# Substitutions in a nanobody against a carboxypeptidase regulatory-like domain

The target is a carboxypeptidase regulatory-like domain-containing protein from Planctomycetota, possibly just one domain of it.

Target sequence: MPLRKLFFVTLLFVTLNGCSSRNPDWKETIPVTGVIHVDGEPAEGIHIKFHPKEGVDTDQTTETKAISDAEGKFTASTYELNDGAPVGEYTLTFEWLKLNPVSMQFGDDQLRGKYSKPDKSEHSVTVASGTPVDIGTIELKGKK

The binder is a 112-residue nanobody, numbered sequentially along the chain.

Starting sequence: EVQLVESGGGLVQAGGSLRLSCVASGIAFSPGLNAWYRQPPGNERDWVATIYFSSTYYADSVKGRFTVSRDNAKNTLYLQMNSLEPEDTATYYCWDYFFAIWGQGTLVTVSS

Folding the sequences together gives this model.
Amino acid sequence: MPLRKLFFVTLLFVTLNGCSSRNPDWKETIPVTGVIHVDGEPAEGIHIKFHPKEGVDTDQTTETKAISDAEGKFTASTYELNDGAPVGEYTLTFEWLKLNPVSMQFGDDQLRGKYSKPDKSEHSVTVASGTPVDIGTIELKGKK
Amino acid sequence: EVQLVESGGGLVQAGGSLRLSCVASGIAFSPGLNAWYRQPPGNERDWVATIYFSSTYYADSVKGRFTVSRDNAKNTLYLQMNSLEPEDTATYYCWDYFFAIWGQGTLVTVSS
Repeated sequence: MPLRKLFFVTLLFVTLNGCSSRNPDWKETIPVTGVIHVDGEPAEGIHIKFHPKEGVDTDQTTETKAISDAEGKFTASTYELNDGAPVGEYTLTFEWLKLNPVSMQFGDDQLRGKYSKPDKSEHSVTVASGTPVDIGTIELKGKK
Repeated sequence: EVQLVESGGGLVQAGGSLRLSCVASGIAFSPGLNAWYRQPPGNERDWVATIYFSSTYYADSVKGRFTVSRDNAKNTLYLQMNSLEPEDTATYYCWDYFFAIWGQGTLVTVSS
């Protein structure tokens, strides 16, 4: 009786582990989420970049980024949407960009570069294997 | 893998309607910036419509006739094309800003 149940559980566990068809050359990525407020309100269209503190991996260069939605929510993406960030430590930068939809170009940062310099950033995140990250609410100031 | 796949093209008589779909895999269209472009035979690719969060934008040549929309639950971008004219004949492409990728295109032919 117990042996038959153990076999069925083992089969289900193997099936669940086989669901991903990620490119084998990709680094492992860990989910990272957060919320952006500007002047106490959810901010839509904040471009978030994740800058590795250890520098760029020139052998497997990656770019991890996100854009906040209407509720100010963002999820990091590296190789595919919402797949997270590689393991590591990052400083975060923020730009609030207005889109010209005809030219498909963004205008000047509405935050005037206040949060766009990685060496000046007070915002960081540590991403560890097996531990999804919720940064929580990041409060930015839009008025001087 | 991140892919965009357009569908819904075909042959239609002038004055008719078509609904194009663009299904994304490996990405979601929210809160993304997505657009439709078209390339008439032997011509350059032209912008048609853009959706950016809740805002929509249209080229003058399609304004009032075409509607872009997005269903985030189905991960699908749509282009509703009404009152089609022979000048609307083109291969229609879906585009995603975030990953800078194009779909494969779907051919629309409008006969007189």

The site combines strands and loops. At the outset, the binder's Phe53 and Phe98 rest against a target strand running from Lys65 to Asp69, and its Phe99 meets the loop at Tyr79 to Leu81. Binder residues Leu33, Tyr52, Tyr57 and Tyr97 face a largely hydrophobic target loop spanning Leu99 to Phe106.

All structures and changes in binding here are computed, not measured. Each step modifies the working design, meaning the best so far, and is compared with it.

## Step 1: Y57I/F99H

The Y57I/F99H variant is predicted to bind less tightly than the starting design. Beforehand, the binder's Tyr57 touches target Pro101, and its Phe99 lies against target Tyr79, Glu80 and Leu81. The variant has no reliable docking geometry, so its contacts cannot be read. Losing a ring at 57 or adding polarity at 99 could each be costly. Neither is kept.

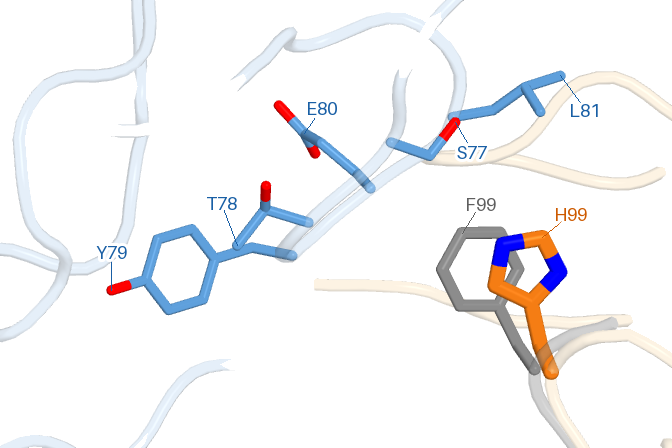
F99H is overlaid on the earlier pose near target Tyr79, Glu80 and Leu81, with the old side chain gray, the new one orange and target residues blue. These views use one predicted model apiece and draw its polar contacts as dashes; the text counts only contacts that most of the models share.

## Step 2: A28G/S55N

With A28G/S55N in place, the binder is predicted to outbind the working design. Its residue 28 only grazes target Leu81, before and after, and residue 55 makes no lasting contact in either form. Elsewhere, binder Tyr52 gains contact with target Phe106. Glycine might let CDR1 settle differently, but the contacts at the substituted positions do not explain the gain. Both substitutions are carried forward.

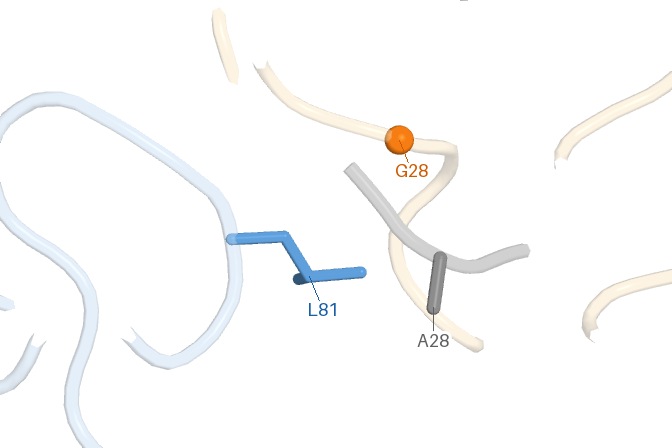
A28G is shown beside target Leu81.

## Step 3: Y52H/F53L

Following Y52H/F53L, the complex is expected to be less stable. Binder His52 still reaches target Leu99 and Phe106, as the tyrosine does. At 53, phenylalanine covers target Glu44, Ile67, Ser68 and Asp69, whereas leucine meets only Glu44 and Gly45. Losing hold of the Ile67 strand is a plausible cause, though His52 may contribute. The pair is dropped.

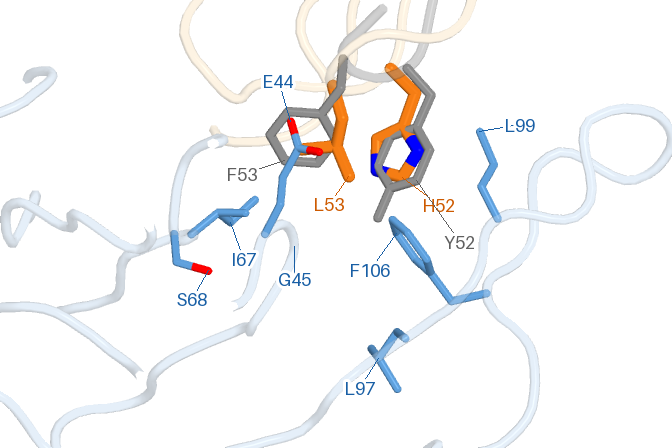
Y52H and F53L are shown with target Glu44, Gly45, Ile67, Ser68, Leu99 and Phe106.

## Step 4: Y57L/F98Y

The Y57L/F98Y variant is predicted to bind far less tightly than the working design. Binder Tyr57 normally lies over target Leu99 and Pro101. Binder Phe98 sits against target Lys65, Ala66, Ile67 and Ser77, with a backbone hydrogen bond to Lys65. No convincing pose emerges for the variant. An added hydroxyl may fit poorly at 98, but the loss of the ring at 57 could also be responsible. Both are discarded.

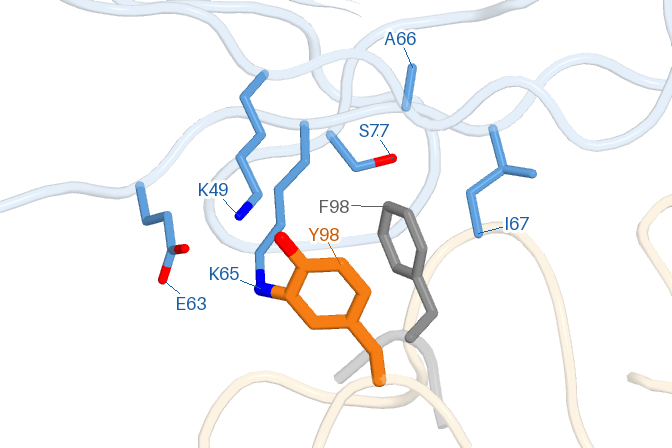
F98Y is shown among target Lys65, Ala66, Ile67 and Ser77.

## Step 5: G28Y/F98I

With G28Y/F98I in place, the binder is predicted to fall far short of the working design, and its placement becomes uncertain. Tyrosine adds bulk where glycine merely brushes target Leu81, while isoleucine replaces the flat ring on the target's Lys65 strand with a shorter, branched group. This pair cannot separate the two effects, and it is not retained.

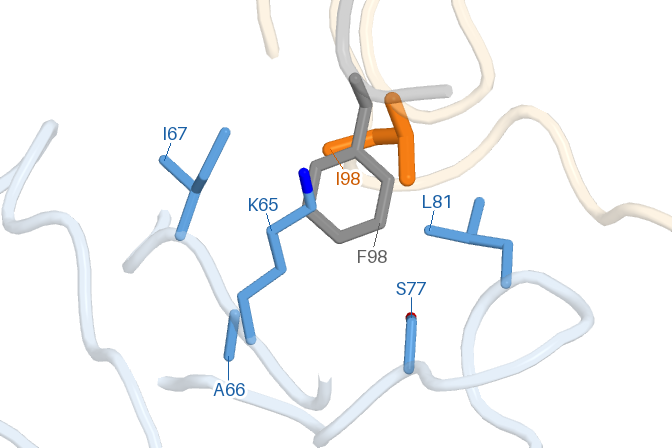
F98I is shown with target Lys65, Ala66, Ile67, Ser77 and Leu81.

## Step 6: F29Y/F53W

Following F29Y/F53W, the modelled complex is less stable. Binder residue 29 stays marginal to target Leu81. Trp53 keeps the phenylalanine's contacts and adds a hydrogen bond to the backbone of target Ser68. The binder also gains contacts with target Leu81 and Asp83. These additions leave the decline unexplained, a reminder that more contact need not mean a better interface. The working design stands.

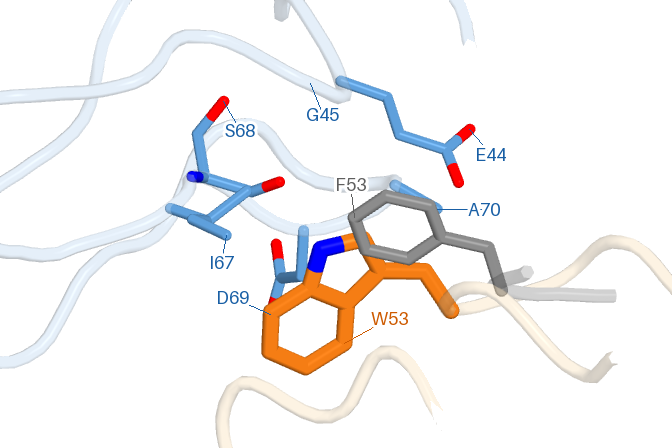
F53W is shown against target Glu44, Ile67, Ser68 and Asp69.

## Step 7: F98I

Taken alone, the F98I variant is expected to bind the target far less tightly than the working design. Binder Ile98 keeps the backbone hydrogen bond to target Lys65 and still touches Ala66 and Ile67, but no longer nestles against Lys65 or Ser77. Binder Tyr52 also loses target Phe106, although Tyr97 gains a hydrogen bond to target His47.

Hydrophobicity alone seems insufficient at 98, where the ring probably supplies the necessary reach and shape. This substitution could by itself account for step 5, and it is set aside.

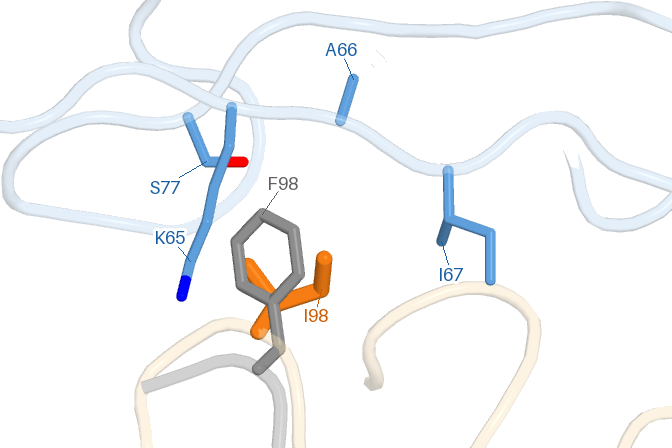
F98I is shown beside target Lys65, Ala66, Ile67 and Ser77.

## Step 8: Y97E

With Y97E in place, the binder is expected to outbind the working design. Its tyrosine touches target His47 and Phe106, while the glutamate touches only Phe106. Binder Val2 gains target Glu80, and Phe53 loses target Ser68. Removing a bulky ring may let its neighbours sit better, or the charge may suit this spot, but the contacts do not decide the matter. Glu97 joins the working design.

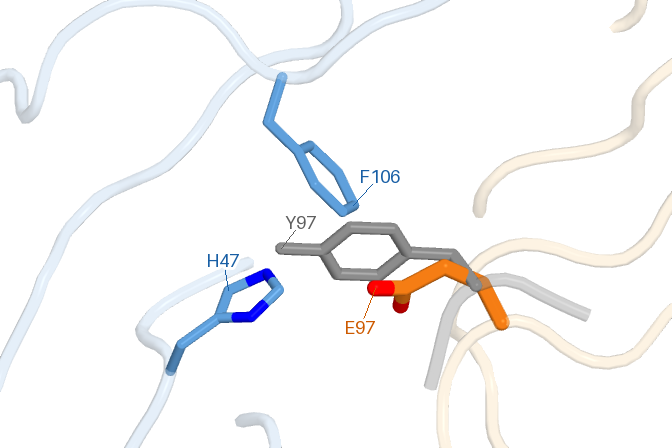
Y97E is shown with target His47 and Phe106.

## Step 9: Y52A/Y57D

Following Y52A/Y57D, the complex is predicted to be less stable. In the working design, binder Tyr52 hydrogen-bonds to target His47 and the backbone of target Leu97, and lies against Leu99 and Phe106. Binder Tyr57 covers target Leu99, Pro101 and Met104.

Neither replacement holds a steady contact, and the nanobody shifts, bringing its framework Tyr37 against target Pro101 and Met104. Alanine is presumably too short, and aspartate too polar, for this hydrophobic loop. Both tyrosines stay.

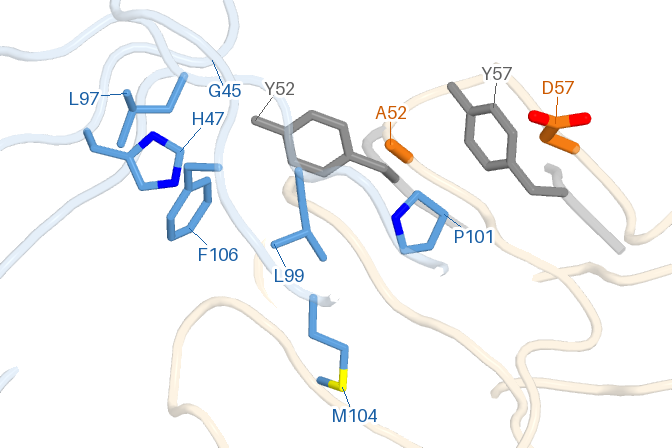
Y52A and Y57D are shown with target His47, Leu97, Leu99, Pro101, Met104 and Phe106.

## Step 10: L33F/E97L

The L33F/E97L variant is predicted to bind much less tightly than the working design. Binder residue 33 keeps target Phe106 but trades Leu99 for Ile67, and the new leucine at 97 still meets Phe106. Binder Tyr52 loses its hydrogen bond to the target backbone, and Tyr57 loses target Leu99. The pair seems to unsettle CDR2's grip on the loop, and it is not carried forward.

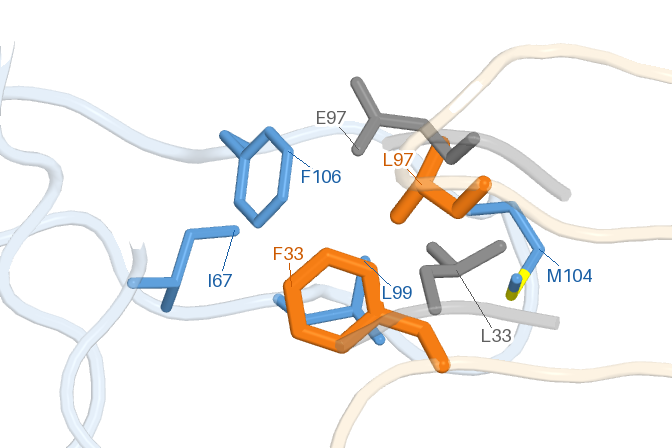
L33F and E97L are shown near target Ile67, Leu99, Met104 and Phe106.

## Step 11: I27D/A100D

With I27D/A100D in place, the binder is predicted to outbind the working design. Its Ile27 touches target Glu80 and Leu81, whereas Asp27 keeps Leu81 and hydrogen-bonds to Asn82, a natural partner for a carboxylate. Binder residue 100 has no persistent contact either way. The binder's Tyr52, Phe53 and Phe99 also pick up target Lys98, Ser68 and Tyr79, respectively. The gain cannot be assigned to one aspartate, and both are kept.

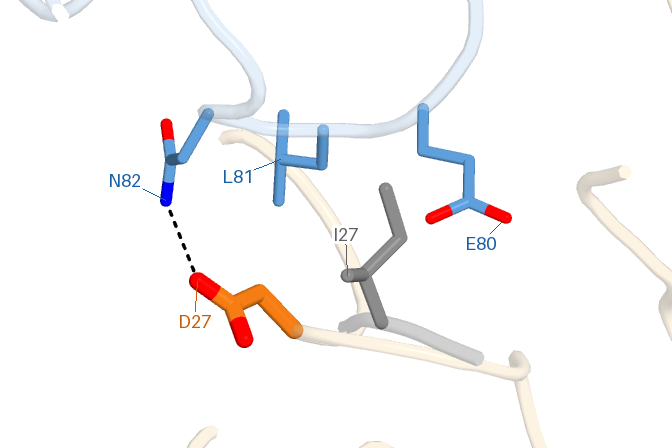
I27D is shown beside target Glu80, Leu81 and Asn82.

## Step 12: P31D/L33F

Following P31D/L33F, the modelled complex is about equally stable. Binder Pro31 rests on target Ile67 and Asp69, while Asp31 only skims the like-charged Asp69. Binder Phe33 keeps target Leu99 and Phe106 and adds Met104, and Asp27 loses its hydrogen bond to target Asn82.

Gains and losses may cancel. Phe33 is tolerated in this setting, which casts suspicion on E97L in step 10, though the backgrounds differ. The working design is unchanged.

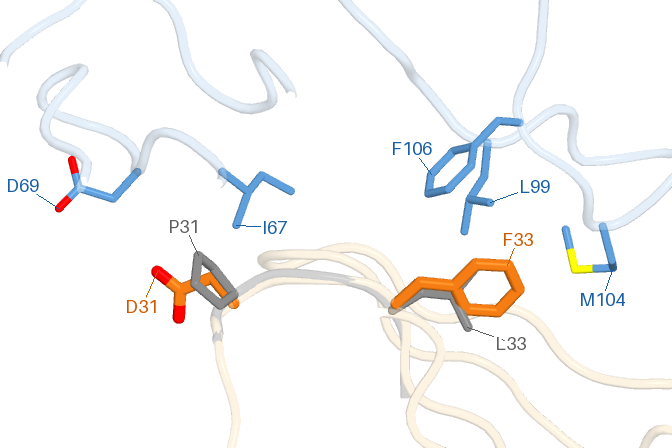
P31D and L33F are shown with target Ile67, Asp69, Leu99, Met104 and Phe106.

## Step 13: G28D

Taken alone, the G28D variant is predicted to bind less tightly than the working design. Binder residue 28 remains at the fringe of target Leu81, but the binder loses the Asp27 hydrogen bond to target Asn82 and its contacts with target Lys98 and Ser68. The effect looks indirect: a side chain here may restrict CDR1, or its charge may repel the neighbouring Asp27. Glycine stays.

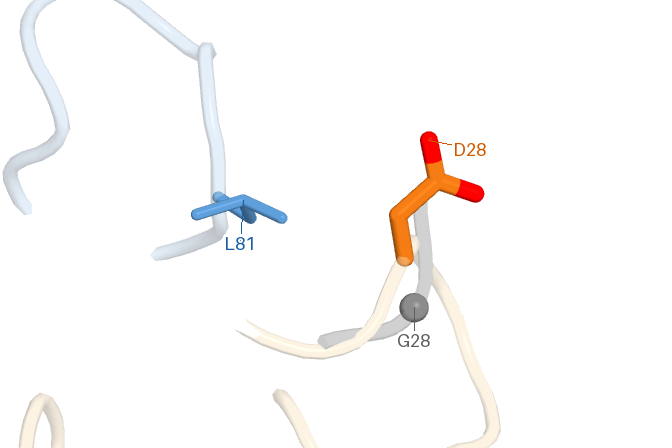
G28D is shown next to target Leu81.

## Step 14: F53Y/F98Y

With F53Y/F98Y in place, the binder is expected to underperform the working design by a wide margin, and no dependable pose is found. The two phenylalanines normally share target Ile67, and each substitution adds just a hydroxyl, which may be hard to fit or satisfy there. F98Y is common to this large loss and that of step 4, making it the likelier cause, though it is never tested alone. Neither is adopted.

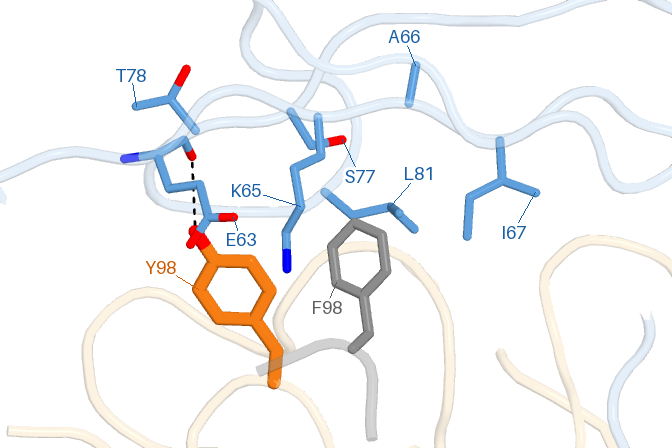
F98Y is shown among target Lys65, Ala66, Ile67, Ser77 and Leu81.

## Step 15: G28L/P31L

Following G28L/P31L, the computed complex is less stable. Binder Leu28 hardly reaches target Leu81, and Leu31 keeps target Asp69 but loses Ile67. Binder Asp27 lets go of target Leu81 and Asn82, and Tyr52 loses target Lys98. Replacing a glycine and a proline probably reshapes CDR1, and the resemblance to step 13 suggests that side chains at 28 are unhelpful even without charge. The pair is dropped.

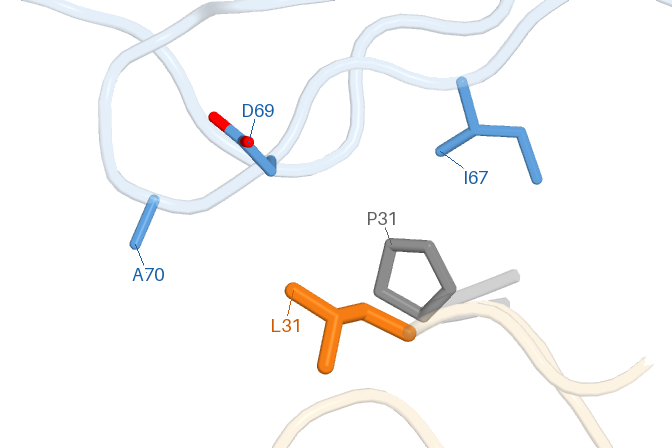
P31L is shown with target Ile67, Asp69 and Ala70.

## Step 16: Y52V/F99T

The Y52V/F99T variant is expected to bind far less tightly than the working design, and it cannot be placed with confidence. Valine can form neither of binder Tyr52's hydrogen bonds and has less reach toward target Lys98, Leu99 and Phe106. Threonine offers much less surface to the target's Tyr79 to Leu81 loop. Either loss could matter, and neither substitution is kept.

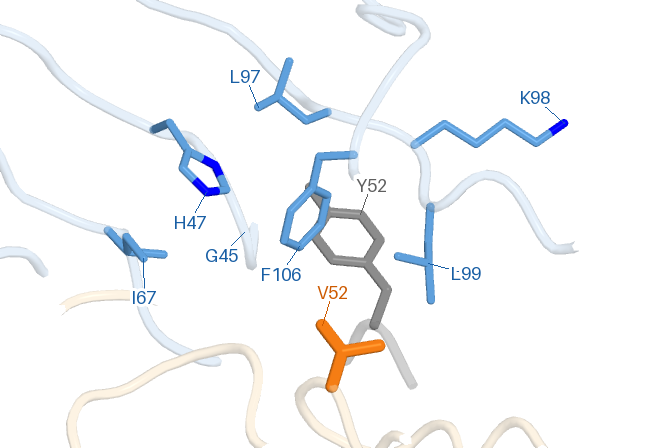
Y52V is shown with target His47, Leu97, Lys98, Leu99 and Phe106.

## The final design and what the target wants

The best design comes from step 11 and carries I27D/A28G/S55N/Y97E/A100D. It has a confidently modelled interface and is predicted to bind far better than the starting nanobody.

Final sequence: EVQLVESGGGLVQAGGSLRLSCVASGDGFSPGLNAWYRQPPGNERDWVATIYFSNTYYADSVKGRFTVSRDNAKNTLYLQMNSLEPEDTATYYCWDEFFDIWGQGTLVTVSS

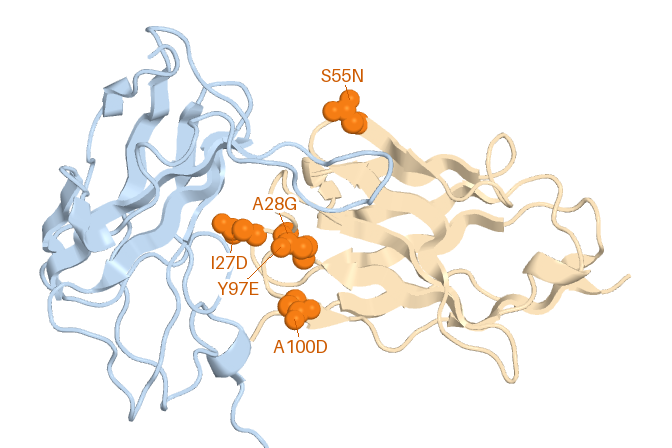
The final complex has the target in pale blue, the binder in pale orange and the side chains that differ from the start as orange spheres.

The predictions favor an aromatic core, most clearly phenylalanine at binder position 98, against target Lys65 to Ile67 and Ser77. Paired substitutions also support Phe53 beside target Ile67 and Phe99 on the Tyr79 to Leu81 loop. The target's hydrophobic Leu99 to Phe106 loop appears to suit binder Tyr52 and Tyr57, with Tyr52 adding hydrogen bonds, and leucine or possibly phenylalanine at 33.

Around that core, they favor glutamate over tyrosine at binder position 97, glycine at 28 and, tentatively, aspartate at 27 facing target Asn82. Asn55 and Asp100 accompany improvements but have no demonstrated role. They argue against shrinking the core rings, adding a hydroxyl at 98 or putting a side chain back at 28.